The binder studied here covers a patch of helix, strand and loop on an Smr domain-containing protein from Burkholderiales, a surface that mixes hydrophobic side chains with charged ones. The binder is a nanobody, whose three variable loops are called CDR1, CDR2 and CDR3. All structures and effects below are a model's predictions, plausible but never checked by experiment.

Target sequence: MLQALSDEIDVESLLDTDETLSFRRDTISLEVVRKLRRGHWSLQAQLDLHGLRRDGAREALGHFISDSARLGLRCVRVIHGKGHGSPGREPVLKGRVRRWLVQKQEVLAFVQARASDGGTGALIVLLNSP

Starting nanobody: QVQLQESGGGLVQPGGSLRLSCSASGSEFRIYFMGWYRQALGKQRELVANIVSEGNTDYIDSVKGRFTISRDNAKNMVYLQMNSLKPEDTAVYFCNARGWDRLGDSDSGDYWGQGTQVTVSS

In silico complex, binder last:
Amino acid sequence: MLQALSDEIDVESLLDTDETLSFRRDTISLEVVRKLRRGHWSLQAQLDLHGLRRDGAREALGHFISDSARLGLRCVRVIHGKGHGSPGREPVLKGRVRRWLVQKQEVLAFVQARASDGGTGALIVLLNSP
Amino acid sequence: QVQLQESGGGLVQPGGSLRLSCSASGSEFRIYFMGWYRQALGKQRELVANIVSEGNTDYIDSVKGRFTISRDNAKNMVYLQMNSLKPEDTAVYFCNARGWDRLGDSDSGDYWGQGTQVTVSS
Repeated sequence: MLQALSDEIDVESLLDTDETLSFRRDTISLEVVRKLRRGHWSLQAQLDLHGLRRDGAREALGHFISDSARLGLRCVRVIHGKGHGSPGREPVLKGRVRRWLVQKQEVLAFVQARASDGGTGALIVLLNSP
Repeated sequence: QVQLQESGGGLVQPGGSLRLSCSASGSEFRIYFMGWYRQALGKQRELVANIVSEGNTDYIDSVKGRFTISRDNAKNMVYLQMNSLKPEDTAVYFCNARGWDRLGDSDSGDYWGQGTQVTVSS
């Protein structure tokens, strides 16, 4: 069942406060997060959200996470853009994607991508596939 | 791999209308959103409109009220209805699709058509 995402939920207490902006469920060890950060799991799919406004990006991300989990994927990349000084466009998605991901039950953890995998413009997401 | 094919471009008088169509073929993967970009001579390619679903659309300010994007998800089609065309709308218009990209077997989840020319001239 696709769970609707919300911008109105206070998720700040759920986010990891470290400067790398990572997240893990209570059942996920720090070793799993370190493995994820180091590229232990191969990336199996990705979605690029750059250029979408908040509502469109939220809808697309929800479908992507649900579809990927239903297909049994473990590790995916979400590209949201880097948020560096583009004239006339502020990067609305950077923090919002993290807030939306913690709301999806399929998401076990995520970390910022390594430079080779998209850097500050992307998150690497570990999924709980059924 | 997804292949995109645009149609409907052409020459039109100021104040006229055109309807662009784009079909996506060859993909078993989900396409989560589609859109139109344009590139005028000597300019960078710019977004015109995106659509995720009915009611979830985005337009640049210069086309709001004149252009309407719509999508047929069952056929993987996107349309751009362009009304009240102006000379500054002259450009090559590119269809874009982004979706679920299965890594390891494909190049990317960001697909582009070859473009269709729209010329608005007196």

Numbering runs sequentially along each chain, not by an antibody scheme. Each mutant is compared with the baseline, the best design up to that point.

## Positions 98, 100 and 102

What does Arg98Ile + Trp100His + Arg102Met do in CDR3? It is computed to be strongly unfavorable, and the starting design remains the baseline. Arg98 forms a salt bridge with target Asp48, Trp100 lies against target Ala45, Phe64, Leu71 and Leu73, and Arg102 only grazes the surface. The mutant has no reliable placement, so its contacts cannot be read. Small, polar histidine may suit that hydrophobic patch poorly.

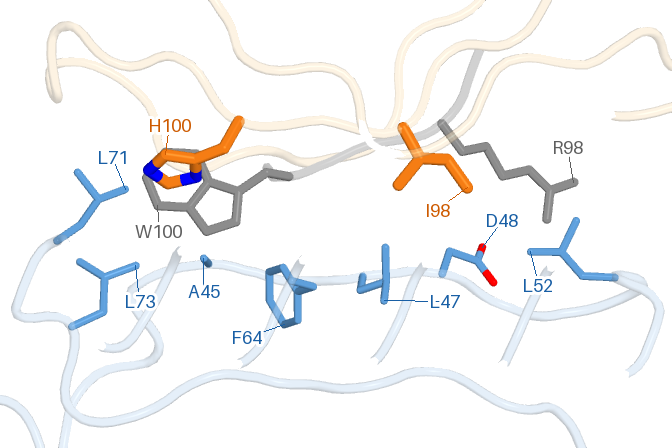
Trp100His and Arg98Ile near target Asp48, Phe64 and Leu71, with old side chains gray, new ones orange and target residues blue. In every panel, a dashed line is a polar contact in that particular model; some don't hold up in repeat predictions, and the text doesn't count them.

## Positions 30 and 103

How does Arg30His + Leu103Val fare? The pair is computed to be unfavorable and is dropped. In CDR1, histidine cannot maintain the salt bridge from Arg30 to target Asp67. Val103 keeps leucine's contacts along target Leu43 to Gln46, but binder Asp101 stops packing on Gln46. Either replacement could be responsible.

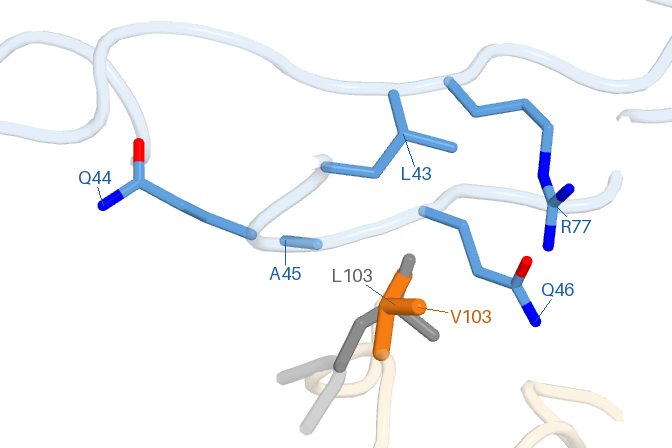
Leu103Val beside target Leu43, Gln44, Ala45 and Gln46.

## Position 99

What comes of Gly99Leu? The computed effect is unfavorable, so glycine stays. Leucine reaches target Leu47 and Ala60, which glycine does not pack against, but the nanobody shifts. Binder Arg30 trades target Asp67 for Glu59, and binder Tyr32 leaves target Leu47 and His63. The added bulk seems to displace its neighbors.

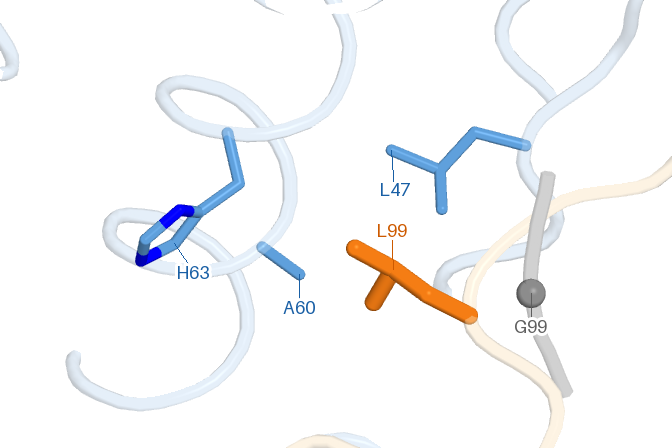
Gly99Leu with target Leu47, Ala60 and His63.

## Positions 32, 52 and 101

And Tyr32Val + Val52Thr + Asp101Val, one replacement in each loop? This mutant is computed to be favorable and becomes the baseline. Val32 keeps target Leu47 and Ala60 but gives up tyrosine's contacts with His63, Phe64 and Asp67. Thr52 trades packing on target Leu52 and Gly56 for a hydrogen bond to Glu59, a natural partner for a hydroxyl. Val101 loses a hydrogen bond to target Gln46 but retains the backbone pairing and packing there.

Binder Trp100 also gains target Leu47, while the Arg30 salt bridge disappears, suggesting it is dispensable. No single replacement can take the credit.

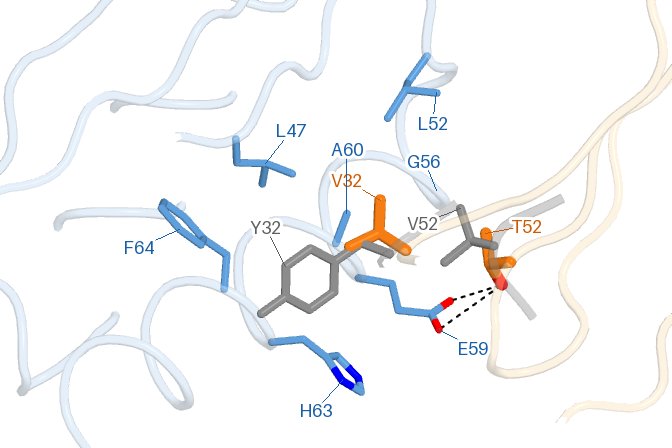
Tyr32Val and Val52Thr near target Leu47, Glu59, Ala60 and His63.

## Positions 33 and 53

Where does Phe33Tyr + Ser53Lys lead? To a new baseline, as the pair is computed to be favorable. Tyr33 rests on target Leu52 just as phenylalanine does, and binder Arg98 now packs there too. Lys53 loses serine's hydrogen bond and hardly meets target Glu59. Its positive charge may suit that acidic neighbor, but the contacts do not clearly explain the gain.

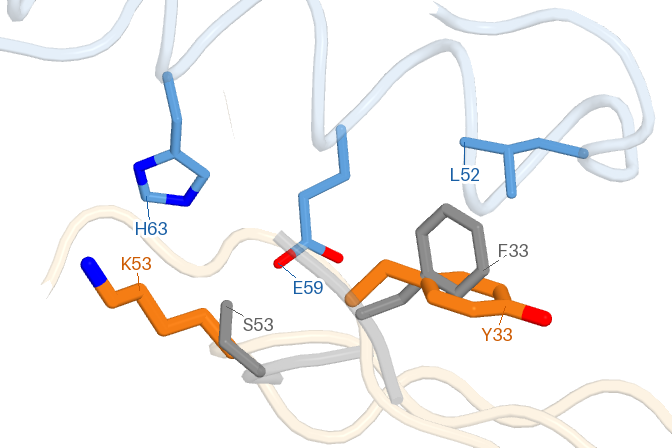
Phe33Tyr and Ser53Lys with target Leu52, Glu59 and His63.

## Position 102

Does Arg102His make a difference? It is computed to be neutral and is not adopted. Arginine skims target Gln44, Ala45, Leu71 and Leu73, and histidine skims only Gln44 and Ala45. Such glancing contact probably contributes little.

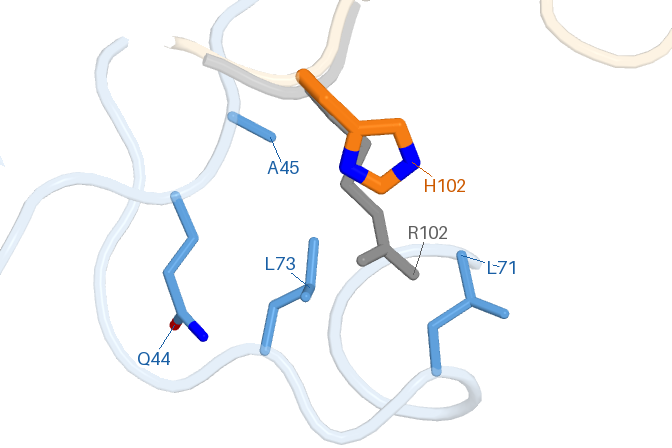
Arg102His beside target Gln44, Ala45, Leu71 and Leu73.

## Position 58

What happens with Asp58Arg in CDR2? The charge reversal is computed to be unfavorable, and aspartate stays. Both residues lie against target Arg53, and arginine adds a hydrogen bond to the backbone of target Gly51. However, it sets one positive charge against another, and binder Lys64 also ends up near Arg53. Repulsion plausibly outweighs the new bond.

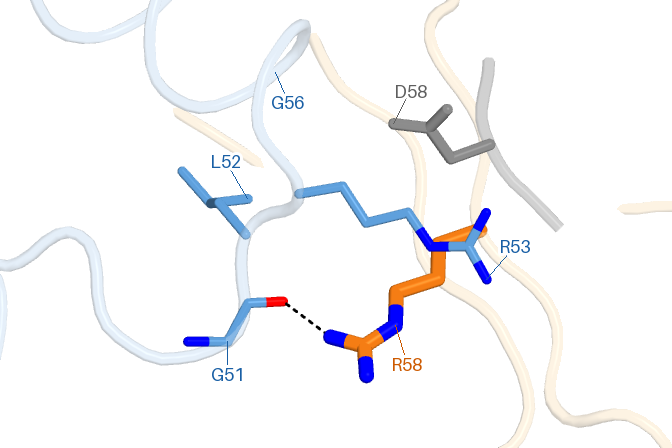
Asp58Arg near target Gly51, Leu52 and Arg53.

## Position 100

How is Trp100Phe received? It is computed to be strongly unfavorable, leaving the baseline as it is. Tryptophan spans target Ala45, Leu47, Phe64, Asp67 and Leu71, whereas phenylalanine reaches only Phe64 and Leu71. Being aromatic is apparently not enough: the patch seems to need the breadth of tryptophan's fused rings.

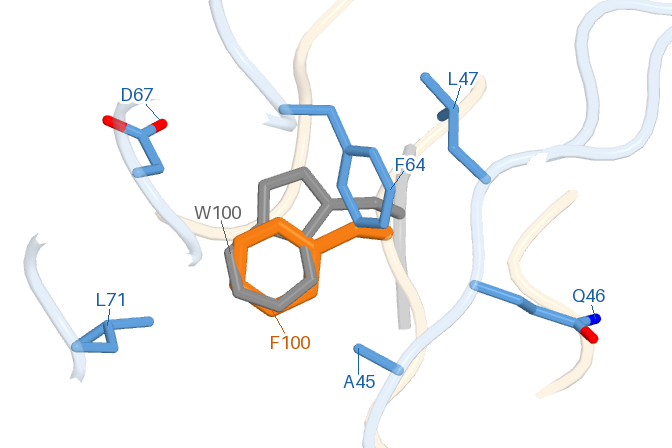
Trp100Phe against target Ala45, Leu47, Phe64, Asp67 and Leu71.

## Positions 58, 101 and 103

What about Asp58Tyr + Val101Ser + Leu103Ser? The computed result is strongly unfavorable, and none is kept. Tyr58 still meets target Arg53, though without a complementary charge. Ser101 holds the backbone bond to target Gln46 but no longer packs on it. Ser103 loses leucine's packing from target Leu43 to Gln46 and its backbone bond to Gln44, and the nanobody shifts. Serines may be too small to secure this stretch, though Tyr58 could share the blame.

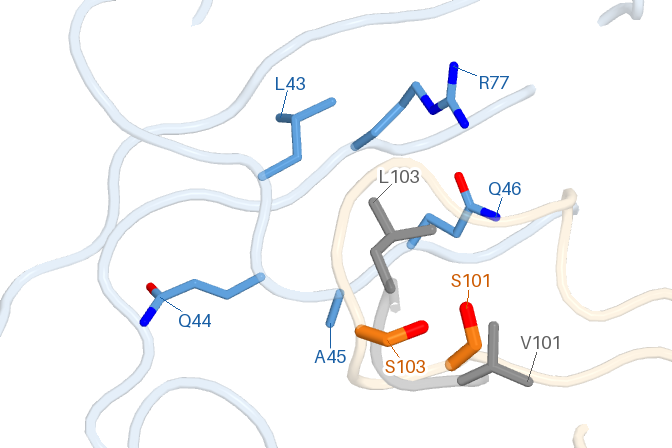
Leu103Ser and Val101Ser along target Leu43 to Gln46.

## Position 103

What is the effect of Leu103Tyr? It is computed to be about even, so leucine remains. Tyrosine preserves the packing on target Leu43 and Gln44 and the backbone bond to Gln44. It gives up Ala45 and Gln46 while its hydroxyl finds target Asp117, and these changes may roughly cancel.

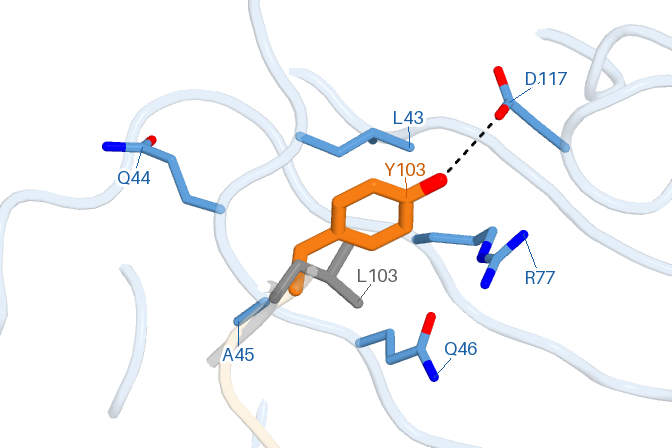
Leu103Tyr with target Leu43 to Gln46 and Asp117.

## Position 33

How does Tyr33Leu turn out? This replacement is computed to be favorable and joins the baseline. Leucine keeps tyrosine's contact with target Leu52 and adds Gly56, where the absence of a side chain may let a compact, branched group settle close to the helix. Binder Asn56 now packs on target Glu59, while binder Glu54 withdraws from it, losing a backbone hydrogen bond but probably easing repulsion between the acids.

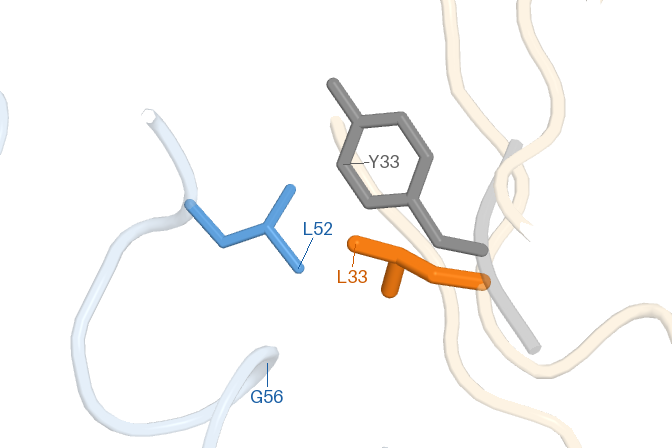
Tyr33Leu against target Leu52 and Gly56.

## Positions 98, 99 and 103

What follows from Arg98Tyr + Gly99Ile + Leu103Phe? The set is computed to be unfavorable and is discarded. Tyr98 keeps a hydrogen bond to the backbone of target Asp48 but loses His50 and Leu52. Phe103 reproduces leucine's contacts, and Ile99 finds no lasting partner. Given the Gly99Leu result, bulk at 99 is a suspect, although this mutant does not isolate it.

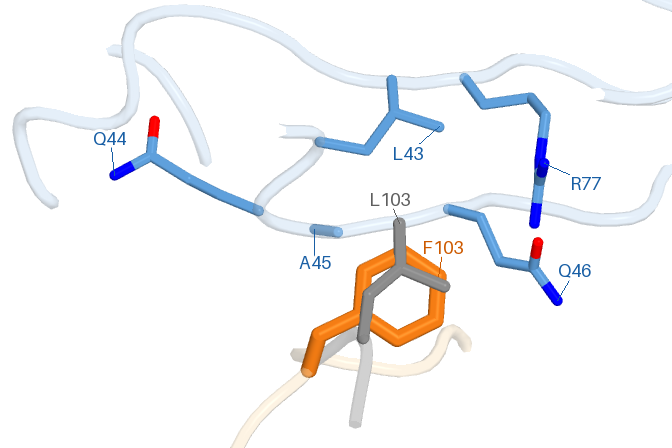
Leu103Phe beside target Leu43 to Gln46.

## Positions 32 and 33

What does Val32Phe + Leu33Trp bring to CDR1? An unfavorable computed outcome, so the baseline stands. Phe32 extends valine's contact with target Ala60 to Leu47 and Leu52, while Trp33 keeps target Leu52 but loses Gly56. Binder Glu54 again approaches the like charge of target Glu59, and binder Leu47 leaves target Arg53. The rings may disturb the surrounding fit more than their packing repays.

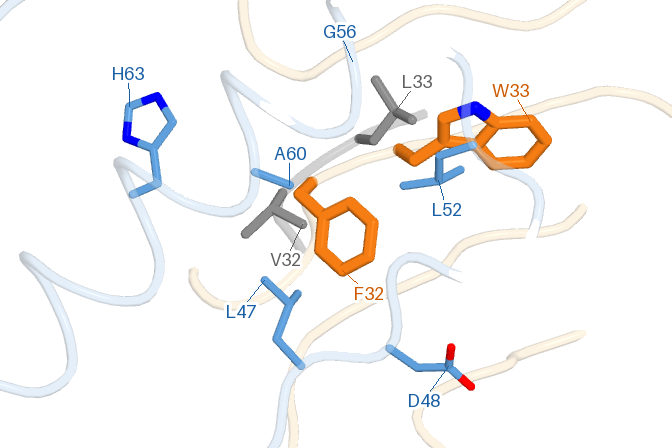
Val32Phe and Leu33Trp near target Leu47, Leu52, Gly56 and Ala60.

## Positions 56 and 102

Does Asn56Ile + Arg102Leu change the picture? The pair is computed to be neutral and is not carried forward. Ile56 still packs on target Glu59, but the hydrogen bonds to it from binder positions 56 and 52 are gone. Leu102, like arginine, only brushes the target. Those bonds therefore appear less than essential while packing persists.

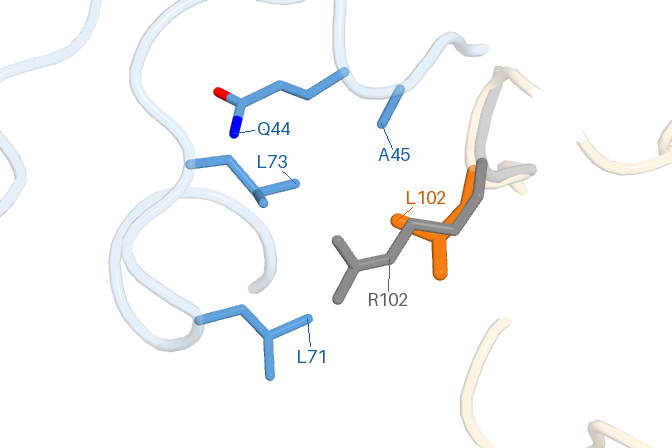
Arg102Leu by target Gln44, Ala45, Leu71 and Leu73.

## Position 98

What does Arg98Ile do alone? No real change is computed, and arginine stays. Isoleucine loses the hydrogen bonds to the backbone of target Asp48 and His50 but keeps the packing on Leu52. Binder Tyr37 gains target Arg89 and binder Val32 gains target His63, perhaps compensating. Although the baseline differs, this points toward Trp100His as the main problem in the first mutant.

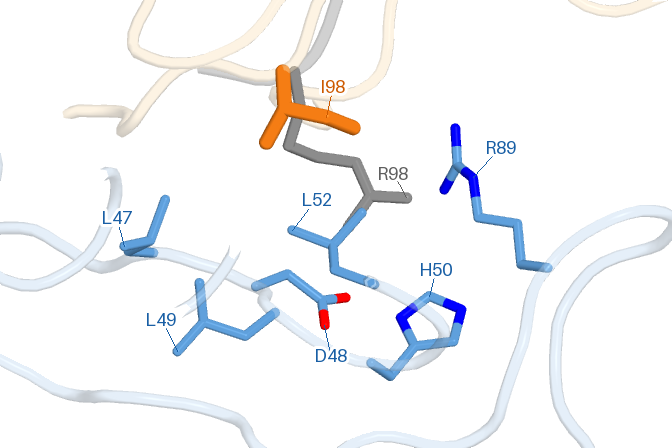
Arg98Ile near target Asp48, His50, Leu52 and Arg89.

## Positions 52, 58 and 102

How does Thr52Ile + Asp58Met + Arg102Thr compare? It is computed to be strongly unfavorable and is set aside. None of the new residues holds a stable contact. The hydrogen bond and packing from Thr52 to target Glu59 vanish, as does the salt bridge from Asp58 to target Arg53. The nanobody shifts, and binder Asn56 also leaves Glu59. Losing both polar attachments probably unseats CDR2, since position 102 tolerates change elsewhere.

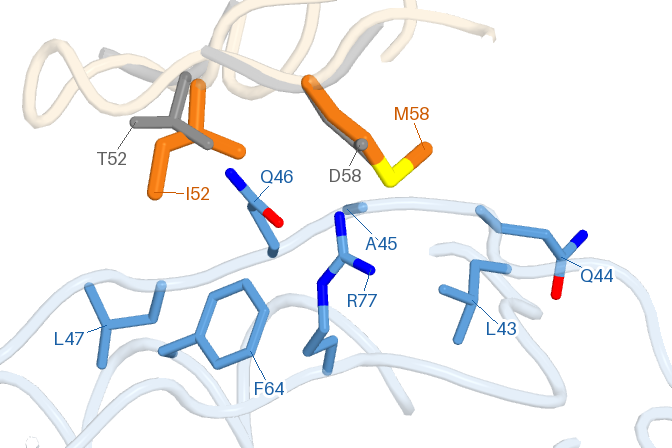
Thr52Ile and Asp58Met, with the old binder laid onto the new pose and target Leu43 to Leu47, Phe64 and Arg77 drawn.

## What the target wants

The best design carries Tyr32Val + Phe33Leu + Val52Thr + Ser53Lys + Asp101Val. It is computed to be far more favorable than the start, with a confidently modelled interface.

Final sequence: QVQLQESGGGLVQPGGSLRLSCSASGSEFRIVLMGWYRQALGKQRELVANITKEGNTDYIDSVKGRFTISRDNAKNMVYLQMNSLKPEDTAVYFCNARGWVRLGDSDSGDYWGQGTQVTVSS

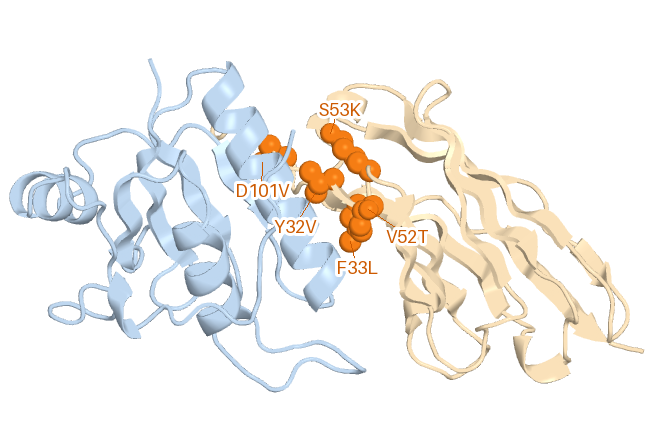
The final complex, with the target pale blue, the binder pale orange and side chains that differ from the start as orange spheres.

In CDR3, the predictions favor tryptophan at 100 across the hydrophobic patch around target Phe64 and Leu71. They also favor side chains large enough to pack along target Leu43 to Gln46 while the backbones pair, such as Val101 and leucine or tyrosine at 103. In CDR1, compact hydrophobic residues do best: leucine at 33 on target Leu52 and Gly56 and, less certainly, valine at 32 on target Ala60. In CDR2, the favored arrangement has Asp58 opposite target Arg53, Thr52 and Asn56 against target Glu59, and Lys53 and Glu54 on target His63. Positions 56, 98 and 102 appear more forgiving.

The predictions argue against a smaller ring at 100, bulk at 99 and a positive charge at 58. On the weaker evidence of combined replacements, they also disfavor paired aromatics at 32 and 33, serines at 101 and 103, and removing the polar groups at 52 and 58 together.